# A nanobody meets a head decoration protein

Our starting design was a 119-residue nanobody that sat across a helical stretch of a head decoration protein and the loops beside it.

The target: MAEITRDINYTTENELVIGVDAKTSNVLPTTATAYKRGDVVVVDGATNVATHPETATGYHAIIAQDVSVEQATSHAASGIEIPVYVGGEFNAFECSVNGTKLDKAGRLLARAYATNAGLSLTLKLPAGIEDK

The starting nanobody: QVQLVESGGGLVQAGGSLRLSCAASGYTSSISFMGWYRQAPGKERELVAGISRSGDFTYYADSVKGRFTISRDNAKNTVYLQMNSLKPEDTAVYYCAAIKSLHGSFGYWGQGTQVTVSS

In silico complex, binder last:
Amino acid sequence: MAEITRDINYTTENELVIGVDAKTSNVLPTTATAYKRGDVVVVDGATNVATHPETATGYHAIIAQDVSVEQATSHAASGIEIPVYVGGEFNAFECSVNGTKLDKAGRLLARAYATNAGLSLTLKLPAGIEDK
Amino acid sequence: QVQLVESGGGLVQAGGSLRLSCAASGYTSSISFMGWYRQAPGKERELVAGISRSGDFTYYADSVKGRFTISRDNAKNTVYLQMNSLKPEDTAVYYCAAIKSLHGSFGYWGQGTQVTVSS
Repeated sequence: MAEITRDINYTTENELVIGVDAKTSNVLPTTATAYKRGDVVVVDGATNVATHPETATGYHAIIAQDVSVEQATSHAASGIEIPVYVGGEFNAFECSVNGTKLDKAGRLLARAYATNAGLSLTLKLPAGIEDK
Repeated sequence: QVQLVESGGGLVQAGGSLRLSCAASGYTSSISFMGWYRQAPGKERELVAGISRSGDFTYYADSVKGRFTISRDNAKNTVYLQMNSLKPEDTAVYYCAAIKSLHGSFGYWGQGTQVTVSS
């Protein structure tokens, strides 16, 4: 029964993280937007506020859990942080910008950016899967 | 709506250089990343180089690193691809492309410019 239960958990959180050493941190959300698990986000070094990038580059972290517009707005007003990943290995097919999954070009750019910027995040394709 | 117009293609001997230009017009404030794809006969399109609006991030395919340089003139809404040490394998139609949406889709494409490198 446990295997069936895990199989029907469709949040995809288990498929997003593909390594064993994901590292977490906390960031402030901003108002009037939602965050989805797997979103790449830009984190302002001075304010610790996470925002959605214009492309799948320039990011610093990956959103660890869904946050509704209402929750993000309330948390921003109250100074309450939300969890993010700042290190580890992640399935590029489960990453997104502002809730929309990356396409082939986006996955290429996101993976190249993480390497070029020296992030502790690594975006990978699952074993045996070709990015088409 | 955005239009992309490529120029600078042509015939060149191996070892030579070409500079491609891509001028963007229209609602260009929506463009966050521009790049160059190439397609040789019988092959899939390959992203060769790209540059962010700020210029802080550039991308190069492994096959062109060290030979090609992408640059951007935001005042002219123009992206340049300087191609040095050209090889016959660089022969292709080169397409300028721009990202239309936040998730990385290239939604704007030029009509392409032919680059032919003879041995």

All structures and binding outcomes here were computed, and no experiment stands behind them. Numbering is sequential along each chain, with no antibody scheme.

On the helical side, the binder's F33, L47, Y59 and F106 covered the target's A105, L108, L109 and A112, while binder F57 lay against target T57, A112, Y113 and N116. CDR3 reached the loops: I99 met the target's T55, L102 its E54, and H103 its T100 and D103. Binder S105 also hydrogen-bonded to that aspartate.

## The aromatic face

We began with F57I, Y59W and S105P, together a large setback for predicted binding. The variant could not be placed reliably on the target. Isoleucine removed a ring beside target Y113, tryptophan added bulk over target L108 and L109, and proline lacked serine's hydrogen-bond donors for target D103. Any of these could have hurt.

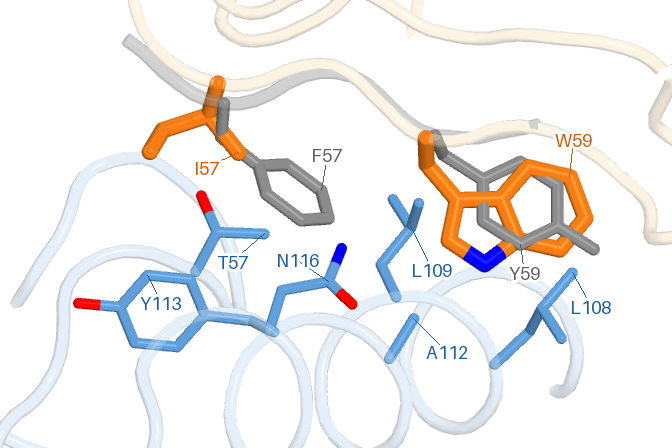
F57I and Y59W are overlaid on the earlier pose, with old side chains gray, new ones orange, and target residues including L108, L109 and Y113 blue. Each close-up shows one of several predicted models, with close polar atoms joined by dashes; the text counts only contacts that most of the models share.

Next, F33Y, T58A and Y59R were evaluated, and the prediction was strongly unfavorable. No dependable complex emerged. Binder T58 had only grazed target N116, but F33 and Y59 had both covered target L109, where an added hydroxyl or charge may have been unwelcome.

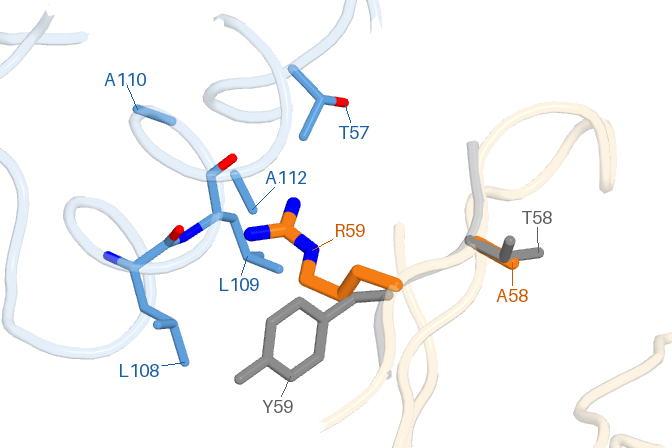
Y59R and T58A are overlaid on the earlier pose near target T57, L108, L109 and A112.

## CDR3 and the target's loops

With H103K alone, expected affinity fell sharply. The histidine had rested against target T100 and D103. Lysine might seem a natural partner for aspartate, yet the binder's placement became uncertain, so perhaps this loop arrangement relied on the compact ring.

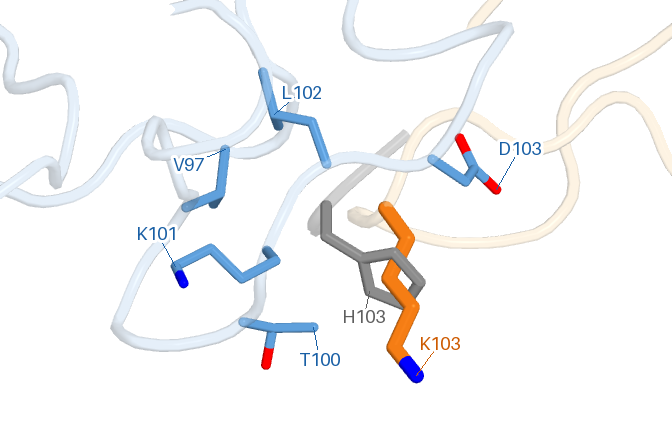
H103K is shown near target T100, L102 and D103.

Carrying R53K and I99S, the binder was predicted to bind far less readily. Its R53 had made no lasting contact, whereas I99 had leaned on target T55. Serine offered less nonpolar surface, but without a trustworthy structure, that explanation remained a guess.

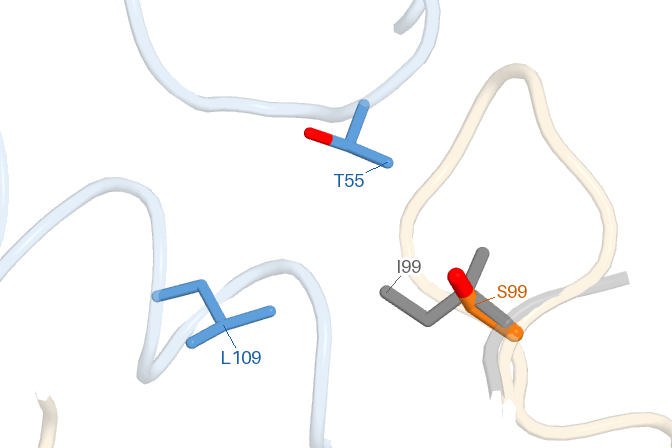
I99S appears with target T55 and L109.

Introduced together, I99T and H103K were a major setback for modelled binding. Threonine kept isoleucine's branching at the position facing target T55, but again no clear arrangement emerged. Since H103K had already done this alone, we learned little about threonine.

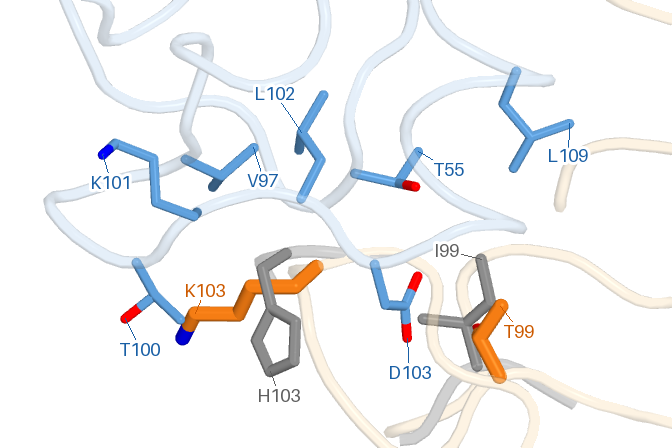
H103K and I99T are shown among target T55, T100, D103 and L109.

For S101R, L102G and G104S, the computed call on binding was favorable. Binder R101 lay against target E54, which serine had only brushed. G102 traded leucine's packing for a backbone-to-backbone hydrogen bond with that glutamate, possibly because glycine let the chain approach closely. Binder S104 settled against target L102, although the binder lost H103's contact with target T100 and an S105 hydrogen bond to target D103. All three substitutions carried forward in the new parent, our running best.

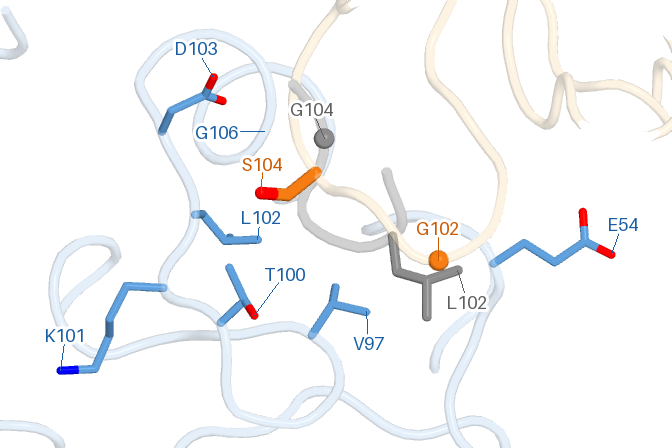
G104S and L102G appear with target E54, V97, L102 and D103.

With M34V, H103F and S105G, predicted affinity dropped steeply, and the binding position became unclear. In the parent, M34 had no regular target contact, and H103 and S105 only skimmed the target's loops. The contacts offered little explanation.

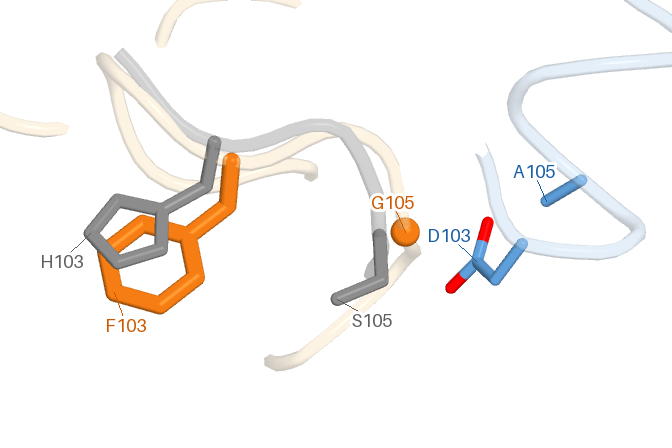
H103F and S105G are shown near target D103 and A105.

Given Y59H, R101Y and G102E, the nanobody was expected to bind much less readily. No reliable structure resulted. Histidine may have covered target L108 and L109 less well, while glutamate replaced the flexible glycine with a negative charge near target E54, inviting repulsion.

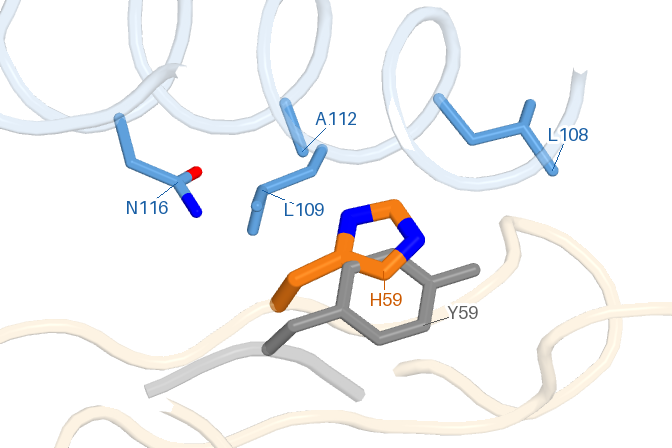
Y59H appears beside target L108, L109, A112 and N116.

Introduced alone, K100P was an improvement for predicted binding. Like the lysine, proline hardly reached target E54. Nearby, however, binder H103 gained a backbone hydrogen bond to target T55, and S105 recovered its bond to target D103. Proline restricts the backbone and plausibly held CDR3 in a useful shape. It joined the parent.

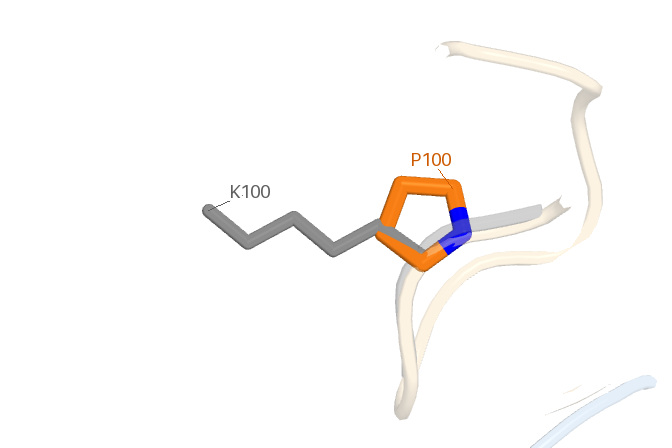
K100P is shown with no target residue close enough to draw.

When S32L and R101T were evaluated, the binding prediction was very unfavorable, with no settled placement. Binder S32 had nestled against target E54 and T55, where leucine may have been too bulky. Threonine also removed the binder's long, positive side chain beside that glutamate.

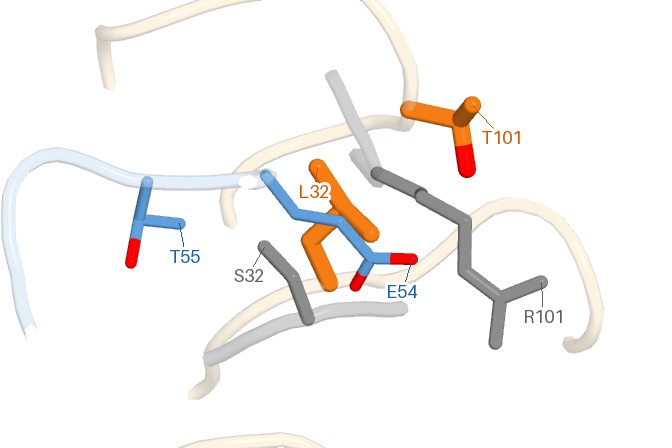
S32L and R101T appear with target E54 and T55.

The round with F33I, S104G and S105K brought a large decrease in expected affinity. Binder I33 met target T55 instead of L109, G104 kept only glancing contact with target L102, and K105 lay against target D103 without serine's hydrogen bond. Binder F57 exchanged target N116 for L109, and L47 lost target L108, suggesting a disturbance across the interface.

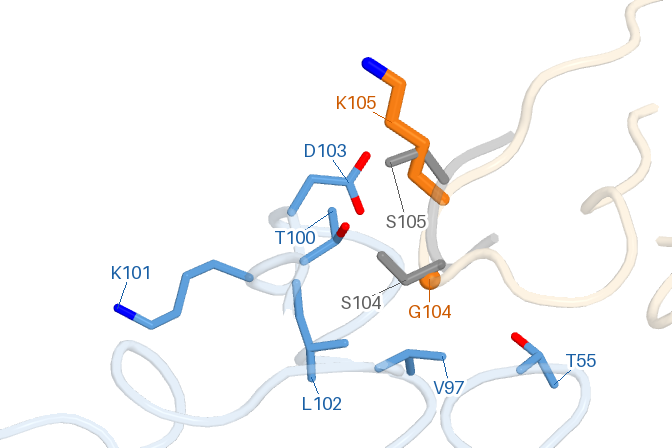
S104G and S105K are shown among target T55, V97, L102 and D103.

With I99R, G102L and H103F, the binder was modelled as binding less readily, in a shifted pose. Its R99 formed a salt bridge with target D103, its L102 met target T57 and L109, and its F103 lodged among target residues including P53, Y59 and V97. These gains apparently could not repay the lost backbone bonds to target E54 and T55, and binder S105's lost bond to target D103.

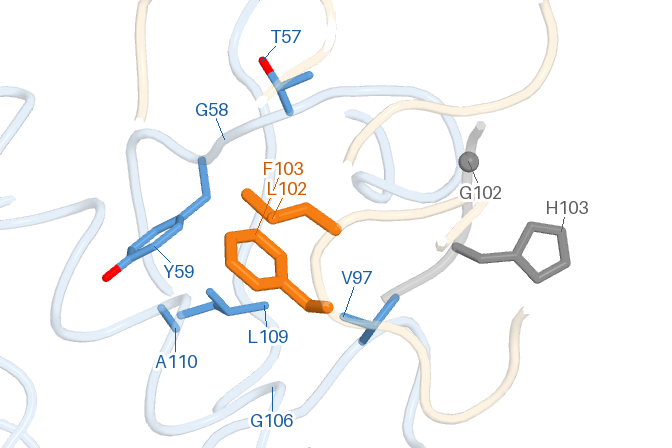
H103F and G102L appear near target T57, Y59, V97 and L109, with the old binder overlaid on the new pose.

## Around the edge of CDR1

Introduced into the parent, T28I and M34V improved predicted binding, and both were kept. Neither position made consistent target contact before or after. An effect on CDR1's shape was conceivable, but the contacts did not explain the gain.

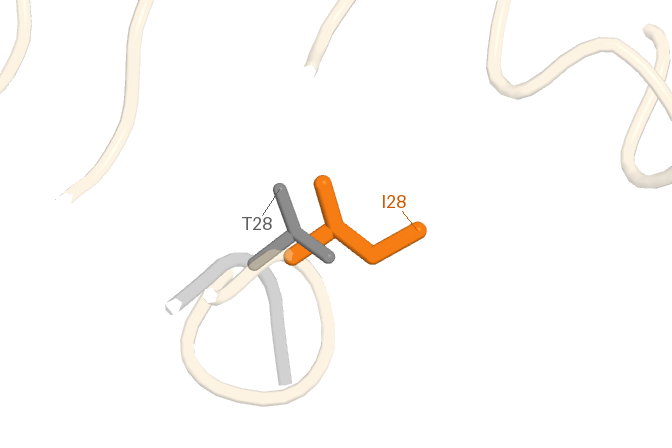
T28I is shown without any target residue in drawing range.

## The contacts around target E54 and D103

S105G was evaluated alone, and the computed call was strongly unfavorable. Removing the hydroxyl removed the hydrogen bond to target D103. Binder S104 gained contacts with target K101 and L102, but backbone bonds from binder H103 to target E54 and from binder T58 to target N116 disappeared. Serine may therefore have anchored more than its own position.

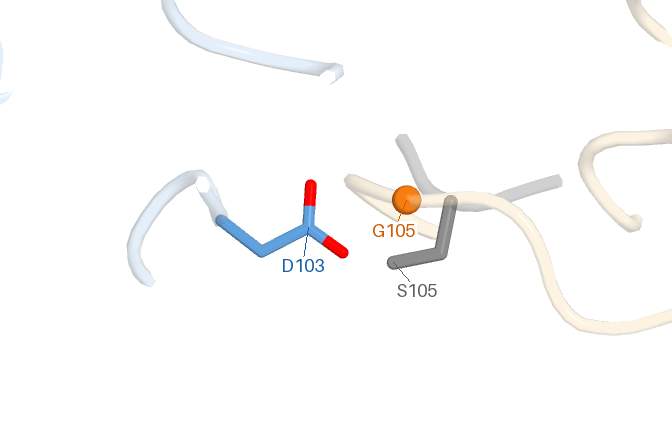
S105G appears beside target D103.

With H103K in this parent, predicted affinity decreased. Histidine's backbone had hydrogen-bonded to target E54 and T55, whereas lysine merely brushed them. The side chain seemed to influence where the backbone lay.

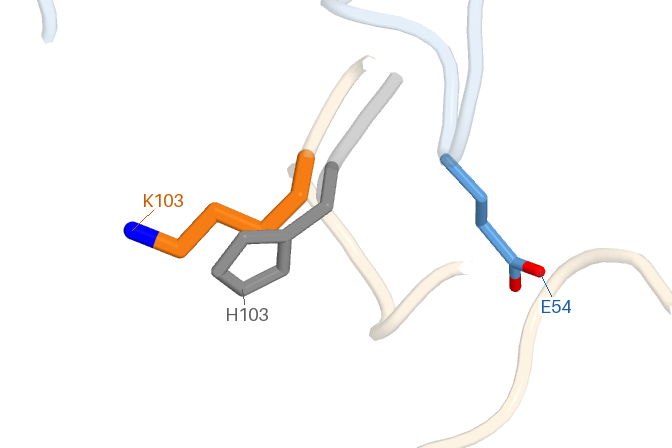
H103K is shown beside target E54.

Carrying both R53L and H103K, the nanobody was predicted to bind more readily, and it became the parent. This time K103 retained the backbone bonds to target E54 and T55. Binder S32 gained a hydrogen bond to target E54's backbone, and framework E44 formed a salt bridge with target K104, while S32's contact with target T55 and T58's bond to target N116 were lost.

The previous round isolated R53L as the difference, although leucine made no lasting target contact. Binder R53 had grazed target E54, so removing its positive charge perhaps made another one easier to accommodate nearby. R53L was never tried alone.

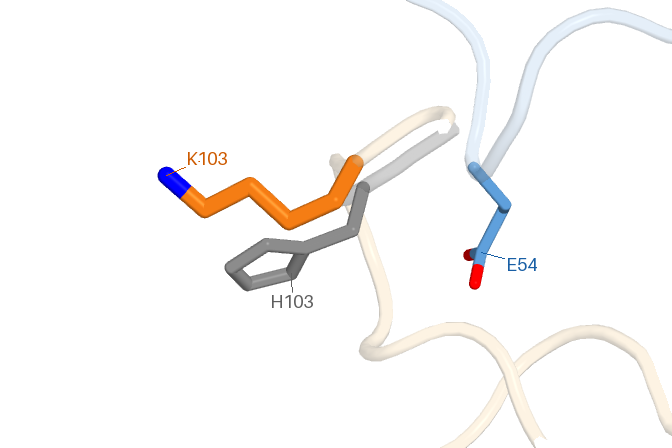
H103K is shown in this variant with target E54.

Together, F57L, G102L and S105L were a severe setback for expected binding, leaving no credible placement. Leucines replaced the ring against target Y113, the glycine bonded to target E54 and the hydroxyl bonded to target D103. Each was a plausible cause.

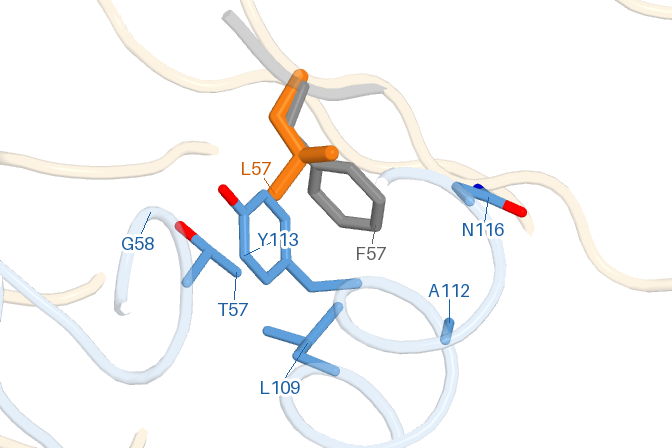
F57L appears among target T57, A112, Y113 and N116.

For R101Y and S105R, the binding forecast was heavily unfavorable, and the complex was poorly defined. Tyrosine could not reproduce R101's salt bridge with target E54, and arginine was possibly too long for serine's place beside target D103.

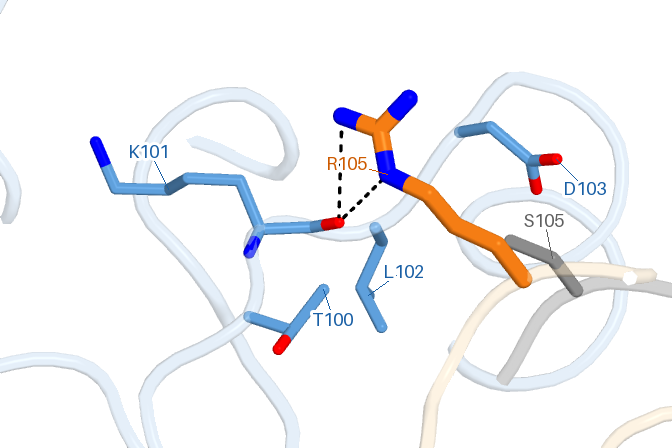
S105R is shown near target T100, K101, L102 and D103.

## The whole interface

The best design carried T28I, M34V, R53L, K100P, S101R, L102G, H103K and G104S. Its predicted binding was far better than the start's, and its interface was modelled with confidence.

Its sequence: QVQLVESGGGLVQAGGSLRLSCAASGYISSISFVGWYRQAPGKERELVAGISLSGDFTYYADSVKGRFTISRDNAKNTVYLQMNSLKPEDTAVYYCAAIPRGKSSFGYWGQGTQVTVSS

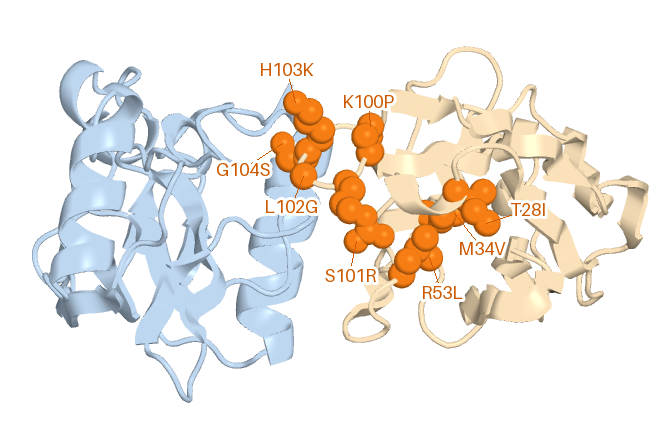
The final complex shows the target in pale blue and the binder in pale orange, with side chains changed from the start as orange spheres.

So what did this target want? Over its helical patch, the predictions favored nonpolar and aromatic cover from binder F33, L47, F57, Y59 and F106, though none was tested alone. At target E54 and T55, they favored small binder residues at 32 and 102, arginine at 101, and backbone hydrogen bonds from 102 and 103, apparently supported by proline at 100. Binder S104 against target V97, S105 bonded to target D103, and E44 paired with target K104 completed the interface.

The predictions argued against giving up the binder's S105, and against combinations that altered its aromatic face or put bulk at 32 or back at 102. Adding positive charge near the target's acidic residues was no general recipe: lysine at binder position 103 was favored only alongside R53L, with its backbone hydrogen bonds intact.